Scientist: The target is a DUF4314 domain-containing protein from Clostridium: MGKSMREQVEQARREFPPGTRIRLIRMVPPEPQPVEPGTMGTVRSVDGGANVWVNWDNGRSGIAVIYGVDEFVKIEEEKE

The starting antibody Fv, with heavy (HC) and light (LC) chains each numbered sequentially, is: VH: QVQLVQSGAEVKKPGASVKVSCKASGYSFTDQIIHWVRQAPGQGLEYMGWILARNGRANYAQKFQGRVTMTRDTSISTVYMEVRRLRSDDTAVYYCATGRVPPAVWGQGTLVTVSS VL: DIVMTQSPSSLSASVGDRVTITCRASQNVDINLHWYQHEPGKAPKLLIYAANNLYGGVTSRFSGSGSGTDFTLTISTLQPEDFATYYCLQGYGFPATFGGGTKVDIK

A model of the two together, with the target as the first chain:
Amino acid sequence: MGKSMREQVEQARREFPPGTRIRLIRMVPPEPQPVEPGTMGTVRSVDGGANVWVNWDNGRSGIAVIYGVDEFVKIEEEKE
Amino acid sequence: QVQLVQSGAEVKKPGASVKVSCKASGYSFTDQIIHWVRQAPGQGLEYMGWILARNGRANYAQKFQGRVTMTRDTSISTVYMEVRRLRSDDTAVYYCATGRVPPAVWGQGTLVTVSS
Amino acid sequence: DIVMTQSPSSLSASVGDRVTITCRASQNVDINLHWYQHEPGKAPKLLIYAANNLYGGVTSRFSGSGSGTDFTLTISTLQPEDFATYYCLQGYGFPATFGGGTKVDIK
Repeated sequence: MGKSMREQVEQARREFPPGTRIRLIRMVPPEPQPVEPGTMGTVRSVDGGANVWVNWDNGRSGIAVIYGVDEFVKIEEEKE
Repeated sequence: QVQLVQSGAEVKKPGASVKVSCKASGYSFTDQIIHWVRQAPGQGLEYMGWILARNGRANYAQKFQGRVTMTRDTSISTVYMEVRRLRSDDTAVYYCATGRVPPAVWGQGTLVTVSS
Repeated sequence: DIVMTQSPSSLSASVGDRVTITCRASQNVDINLHWYQHEPGKAPKLLIYAANNLYGGVTSRFSGSGSGTDFTLTISTLQPEDFATYYCLQGYGFPATFGGGTKVDIK
């Protein structure tokens, strides 16, 4: 039996609290106007669907990454 | 371009099960999330859940938990959605759709009619 | 579940009119709000994603605005092909939920 959505959300929130720095590796499901691989951003929140909303360093908004689906990594460097 | 093609219409009796297929082409199947949405006659759209094609992990709306199972067969780029213990209020057009946030490309729909 | 209240439930308008449809969420959905057009016998068509982003290939007559709980879809100059039912969808919570729909009739 796989994890419940509640468990997935709780795990994502522990791993990606607001302020976490990330780097995008790949947006897995297709997106017509994707954020470019390698782009860094700062987590703003994790919603109840396990979507990780990000303030991208390139100024893009309106694009979340999906916990357990998209490929992205936490980075330990702080924004300048 | 992704295209989603669904299996044909079904007529079922209460208590039976139905398994609707959704075949993807045009993109790598394992990169996709497949969502399922239904529309009962005269009603609006109702979200059912999603399955990740890469590993088969699925998430179901609470209303459908325990009666709906989503599976996939990567060798034929196909997702299945099964509804068990059918009731007359499960009569609907069932859609599969893919896209990250939100679903963007939709199958043509599959009418499932449940009548005694 | 997050409830999406869509208004009006139906409207009639003339070709050339500006049409405005609203959705209100029962709780904050940030910008995770999307708009679909649905014609009978066809699959739904994504118009606007993440509140105000026009999906590729969709005519610029459609636009979206709002954040948080209040959202608007605007059709700037209604055309005969815009006769359809329009739905908002929030994806912020799980499950995602649709509004009740707005049927647009052209007169």

Colleague: All structures and changes in binding here are predictions, not measurements.

Scientist: What does HC Arg100→His + LC Ile31→Tyr do?

Colleague: The predicted effect is negative, and no reliable complex emerges. HC Arg100, in CDR-H3, normally lies against target Met27, Pro29 and Glu31, hydrogen-bonds to the Ala64 backbone and forms a salt bridge with Asp70. Shorter, mostly neutral histidine is unlikely to do all that, though replacing LC Ile31 beside target Trp53 may also matter.

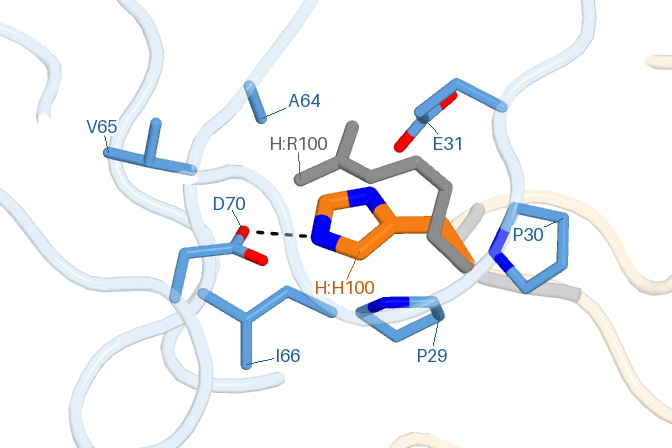
HC Arg100→His near target Pro29, Glu31, Ala64 and Asp70, with the old side chain gray, the new one orange and target residues blue. These views use one predicted model apiece and draw its polar contacts as dashes; the text counts only contacts that most of the models share.

Scientist: How about LC Asn32→Val + LC Tyr92→Ile?

Colleague: Predicted affinity falls. Val32, in CDR-L1, still touches target Trp53. Ile92, in CDR-L3, keeps the contact with target Asp47 and the backbone hydrogen bond to Gly48, but loses the one to Gly49. Despite new polar contacts elsewhere, the HC also loses contacts with target Pro29, suggesting a shifted fit.

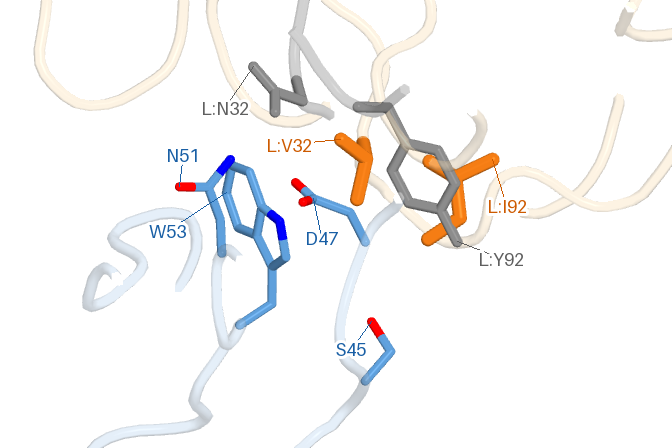
LC Asn32→Val + LC Tyr92→Ile with target Asp47 and Trp53.

Scientist: And HC Arg100→Pro + LC Asn32→Leu?

Colleague: The calculation disfavors it and cannot place the antibody with confidence. Proline has neither arginine's charge nor its hydrogen-bond donors for target Asp70 and Ala64. LC Leu32 also alters a contact with target Trp53, so the causes can't be separated.

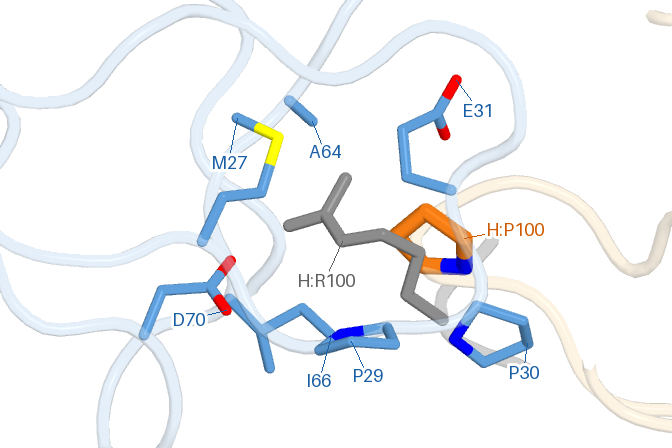
HC Arg100→Pro with target Pro29, Ala64 and Asp70.

Scientist: What happens with HC Trp50→Arg?

Colleague: The predicted effect is positive, making this the best design so far. Arginine at this CDR-H2 position keeps tryptophan's contact with target Met5 and adds a hydrogen bond to the Gly49 backbone. A long chain with a polar tip seems to suit both neighbors, outweighing a lost contact between HC Ile33 and target Pro29.

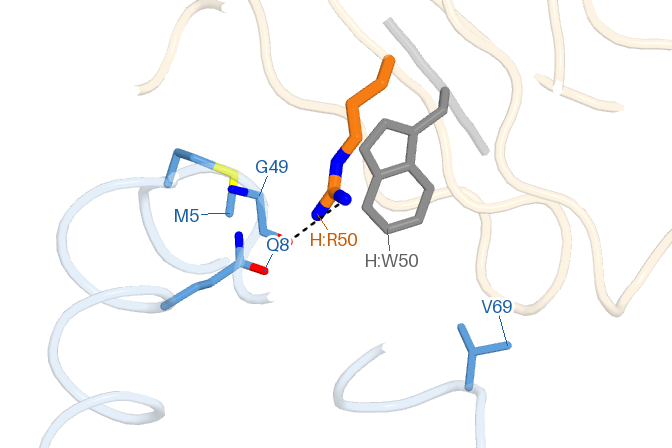
HC Trp50→Arg with target Met5 and Gly49.

Scientist: With HC Arg50 carried forward, what about LC Asp30→Asn?

Colleague: Predicted affinity drops. This CDR-L1 residue's salt bridge with target Arg44 becomes a neutral hydrogen bond. LC contacts with target Asp47, Trp53 and Gly62 also disappear, so the cost may extend beyond the charge.

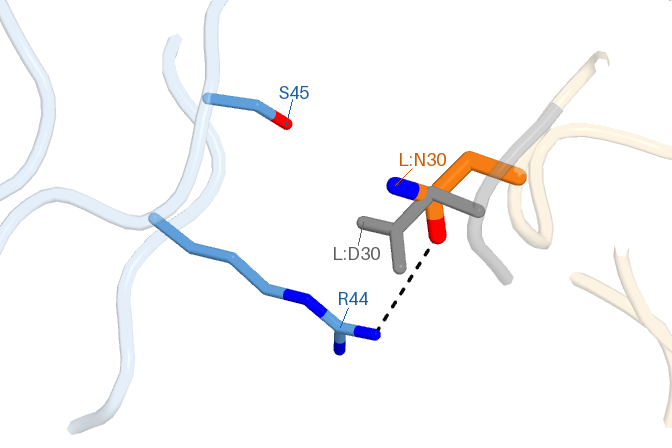
LC Asp30→Asn with target Arg44 and Ser45.

Scientist: How does HC Asn59→Ile + LC Gly91→Leu fare?

Colleague: It is disfavored by the calculation. HC Asn59 rests against target Met5, which isoleucine only grazes. LC Leu91 brushes target Asp47, where glycine skimmed Asp47 through Gly49. LC Phe94 loses Met5 too, so the added hydrophobic bulk appears to loosen the fit around that methionine.

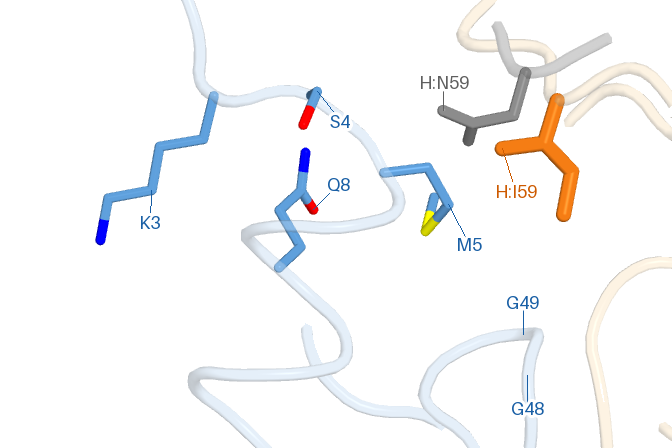
HC Asn59→Ile with target Met5 and Gln8.

Scientist: What of HC Val101→Tyr + LC Ile31→Tyr?

Colleague: The predicted effect is negative. HC Tyr101, in CDR-H3, keeps target Asn51, reaches Ala64 and Ile66, and hydrogen-bonds to the Ala64 backbone. LC Tyr31 lies against target Arg44. Both original residues touched target Trp53 and neither tyrosine does, which may cost more than the new contacts return.

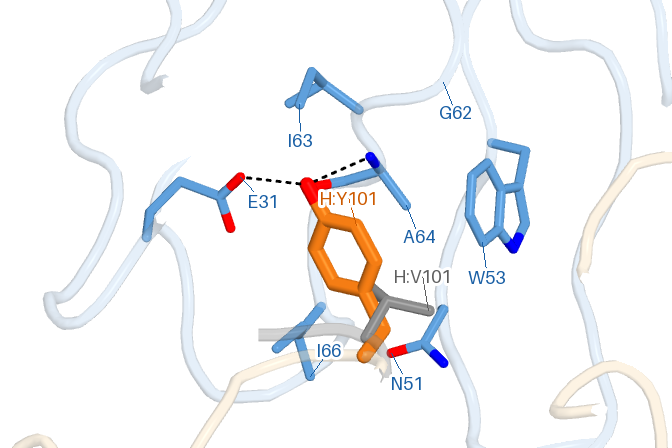
HC Val101→Tyr with target Asn51, Trp53, Ala64 and Ile66.

Scientist: And the trial of HC Arg100→Thr + LC Phe94→Leu?

Colleague: Predicted affinity declines. Threonine touches target Ile66 and hydrogen-bonds to the Glu31 backbone, but gives up the Asp70 salt bridge and the backbone bonds to Pro29 and Ala64. LC Leu94, in CDR-L3, still meets target Met5 and Gly48, although HC Asn59 loses Met5. The missing arginine is a likely cause, but it isn't isolated.

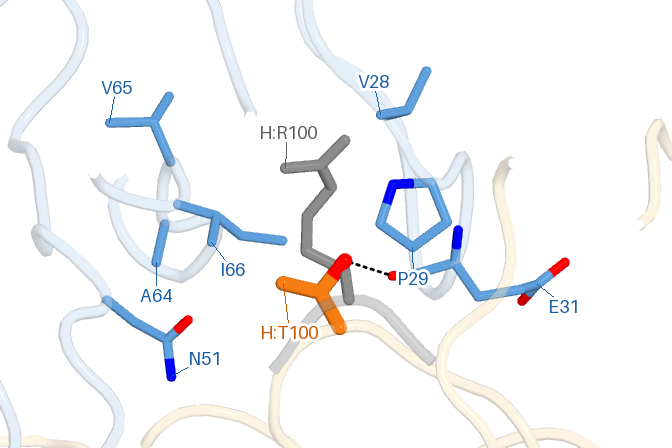
HC Arg100→Thr with target Pro29, Glu31, Ala64 and Ile66.

Scientist: What comes of HC Arg54→Tyr + LC Asn32→Ser?

Colleague: The calculation disfavors the pair. HC Tyr54, in CDR-H2, removes a positive charge near target Arg26 but finds no lasting contact. LC Ser32 stays against target Trp53 while losing asparagine's hydrogen bond to Asp47. Any relief from repulsion apparently isn't enough.

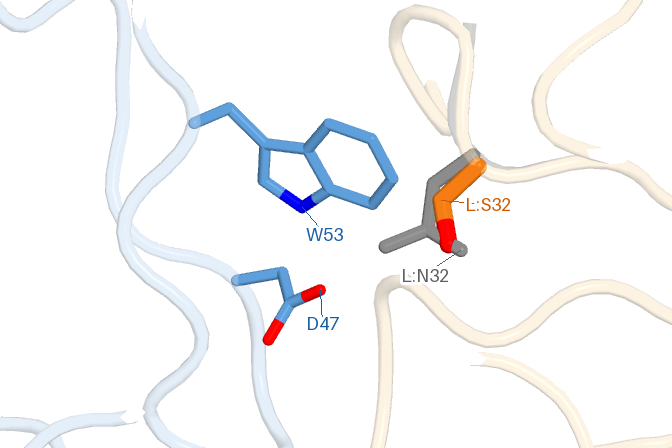
LC Asn32→Ser with target Asp47 and Trp53.

Scientist: And LC Asn32→Ser alone?

Colleague: Its predicted effect is negative too. Serine now only skims target Asp47 and Trp53, and a new hydrogen bond from LC Asp30 to target Ser45 doesn't compensate. Asparagine's longer amide side chain seems better able to engage both residues at once.

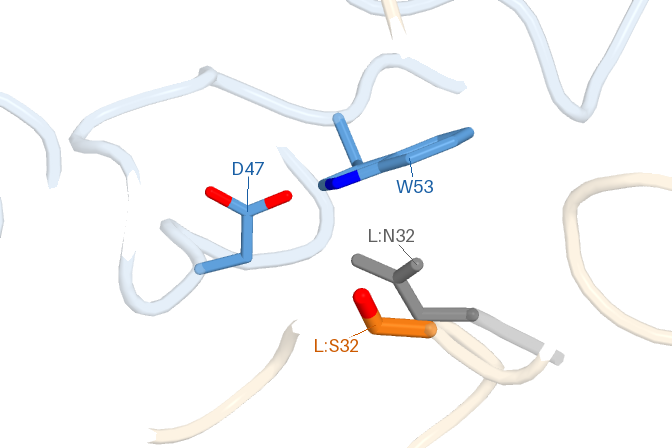
The single change LC Asn32→Ser beside target Asp47 and Trp53.

Scientist: How about HC Arg57→Tyr + HC Val101→Arg?

Colleague: Predicted affinity goes down. In CDR-H2, Tyr57 settles against target Gly2, where arginine only brushed Lys3 and Gln8. Arg101 keeps target Asn51 but loses Trp53, as tyrosine did, hinting that compact valine fits better there.

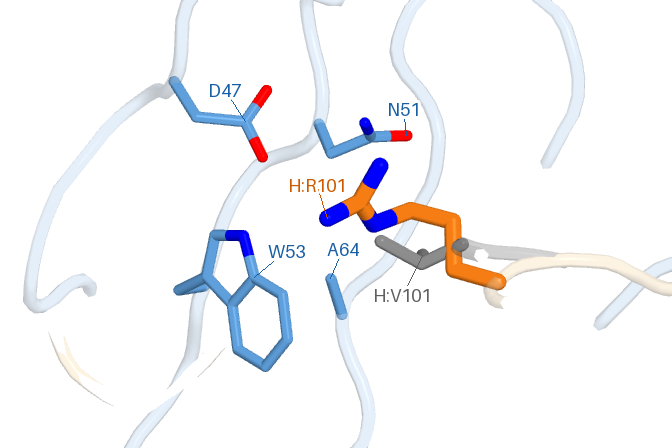
HC Val101→Arg with target Asn51 and Trp53.

Scientist: What does LC Asn32→Ser + LC Phe94→Gly give?

Colleague: A negative predicted effect. This time Ser32 holds the hydrogen bond to target Asp47 but loses Trp53, again failing to keep both. Gly94 has no side chain to cover target Met5 and hardly reaches Gly48. New hydrogen bonds elsewhere don't make up the difference.

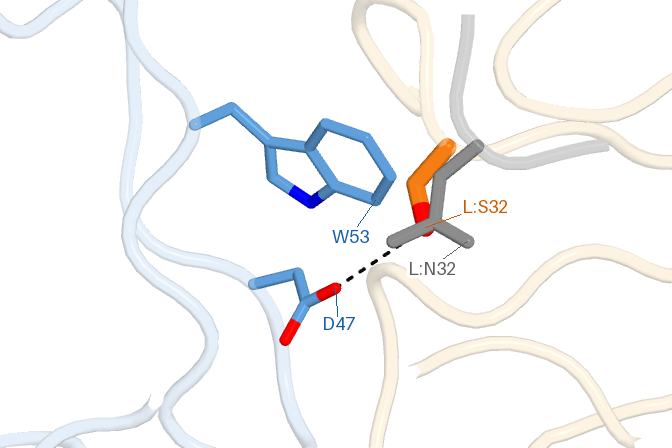
LC Asn32→Ser alongside target Asp47 and Trp53.

Scientist: And LC Asp30→Thr?

Colleague: It is disfavored by the calculation. The salt bridge with target Arg44 goes, and neutral threonine makes no steady contact in its place, which plausibly explains the result.

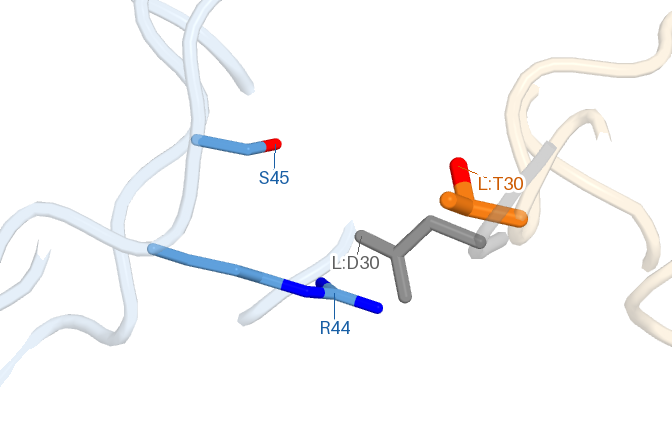
LC Asp30→Thr with target Arg44 and Ser45.

Scientist: What happens with HC Arg57→Asn + LC Gly93→Phe?

Colleague: Predicted affinity rises, giving a new best design so far. HC Asn57 replaces arginine's glancing contacts by nestling against target Gly2 and hydrogen-bonding to the Lys3 backbone. HC Asn59 also bonds to that backbone, and HC Arg50 to target Gln8. LC Phe93, in CDR-L3, only grazes target Gly48, as glycine did. The polar network is an appealing explanation, but neither change is tested alone.

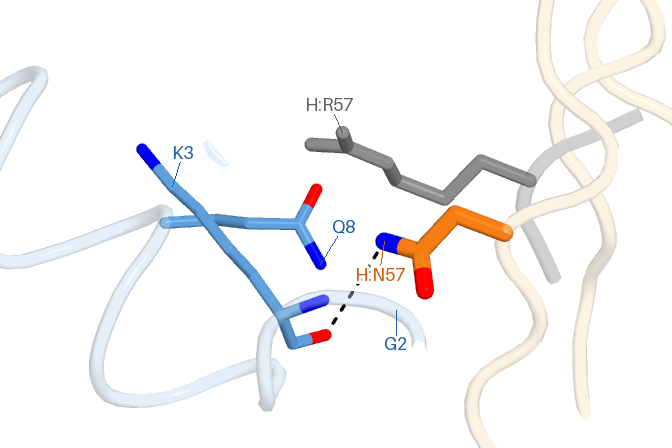
HC Arg57→Asn with target Gly2, Lys3 and Gln8.

Scientist: Keeping both, what about HC Leu52→Gly + LC Asp30→Pro?

Colleague: The calculation favors it, and it becomes the best design so far. HC Leu52, in CDR-H2, only brushed target Gln8, LC Asp30 paired with target Arg44, and neither replacement makes a steady contact. HC Arg100 gains a hydrogen bond to the target's Pro29 backbone and LC Tyr49 one to Arg60, while contacts with Gln8, Gly48 and Ile66 are lost. The contacts don't clearly explain the gain, though glycine and proline may reshape their loops. Evidently the Arg44 salt bridge is dispensable in this combination.

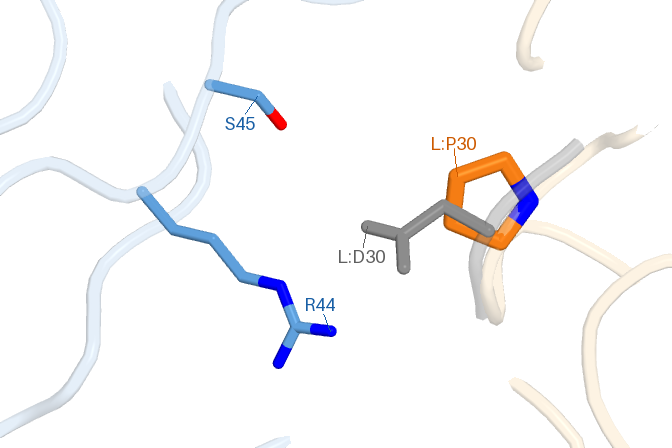
LC Asp30→Pro with target Arg44 and Ser45.

Scientist: On that design, how does LC Ile31→Tyr + LC Phe94→Met fare?

Colleague: Predicted affinity falls sharply, and the model finds no trustworthy arrangement. Ile31 lay against target Trp53 and Phe94 against Met5, so the pair may disturb both hydrophobic patches. Their separate shares are unknown.

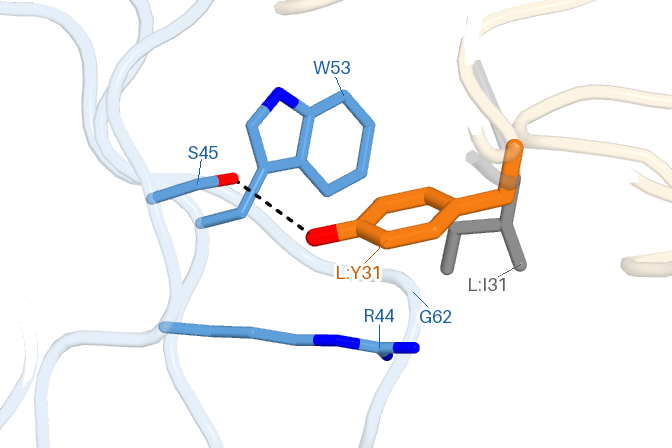
LC Ile31→Tyr with target Arg44, Trp53 and Gly62.

Scientist: And HC Tyr27→Ser + LC Phe93→Leu?

Colleague: The predicted effect is strongly negative. HC Tyr27, in CDR-H1, covers target Pro29 and Pro30, while serine makes no lasting contact. LC Leu93 skims target Gly48 as phenylalanine did, and LC Tyr49 loses target Ile63. Aromatic rings stack well on prolines, so losing Tyr27 is the likelier cause, though it isn't isolated.

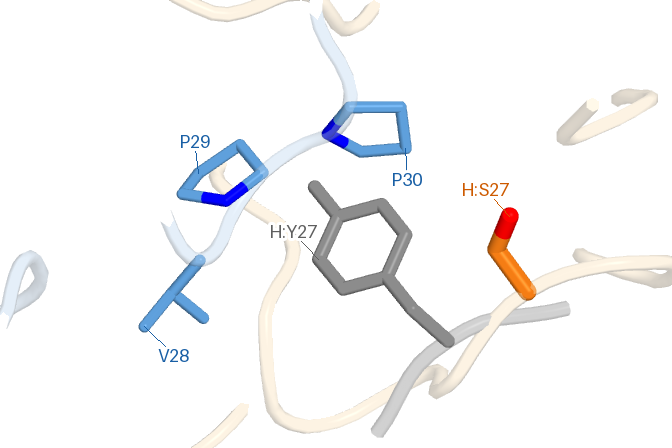
HC Tyr27→Ser with target Pro29 and Pro30.

Scientist: What does LC Phe94→Ser do?

Colleague: The calculation strongly disfavors it, and no dependable complex forms. Small, polar serine replaces the ring resting against target Met5. As this is the only change, it suggests that hydrophobic cover here is central to the fit.

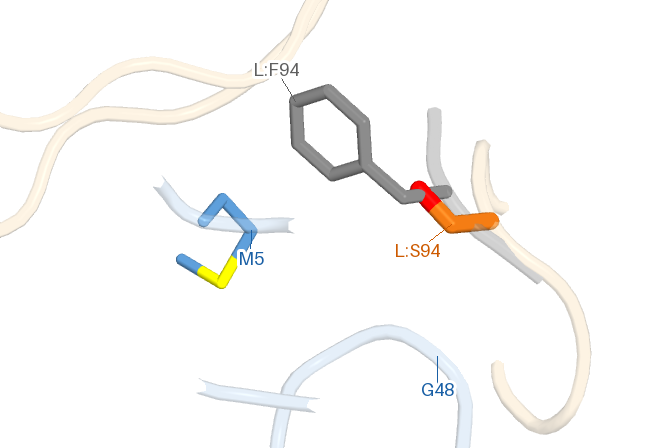
LC Phe94→Ser with target Met5 and Gly48.

Scientist: Which design is best overall?

Colleague: The one carrying HC Trp50→Arg + HC Leu52→Gly + HC Arg57→Asn + LC Asp30→Pro + LC Gly93→Phe. Its predicted binding is far better than the start's, with a confidently modelled interface.

Its sequence is: VH: QVQLVQSGAEVKKPGASVKVSCKASGYSFTDQIIHWVRQAPGQGLEYMGRIGARNGNANYAQKFQGRVTMTRDTSISTVYMEVRRLRSDDTAVYYCATGRVPPAVWGQGTLVTVSS VL: DIVMTQSPSSLSASVGDRVTITCRASQNVPINLHWYQHEPGKAPKLLIYAANNLYGGVTSRFSGSGSGTDFTLTISTLQPEDFATYYCLQGYFFPATFGGGTKVDIK

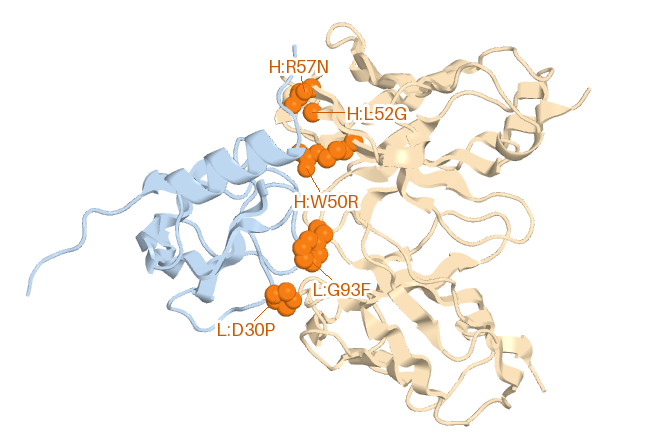
The whole final complex, with the target pale blue, the binder pale orange and side chains that differ from the start as orange spheres.

Scientist: So what does this target want from a binder?

Colleague: The predictions favor hydrophobic cover combined with well-placed polar groups. Target Met5 suits phenylalanine at LC 94 and arginine at HC 50, which also reaches the Gly49 backbone. Asparagines at HC 57 and 59 bond to the target's Lys3 backbone. Target Trp53 and its neighbors suit isoleucine at LC 31, valine at HC 101 and asparagine at LC 32, which also engages Asp47, while LC Tyr92 pairs with the Gly48 backbone. The target's proline-rich loop suits tyrosine at HC 27 and arginine at HC 100, which extends to Ala64 and Asp70.

The predictions argue most directly against serine at LC 94 or 32, and against asparagine or threonine at LC 30, although proline there is favored together with HC Gly52. On evidence from paired changes only, they also discourage replacing HC Arg100, shrinking HC Tyr27, or putting bulky residues at LC 31 and HC 101.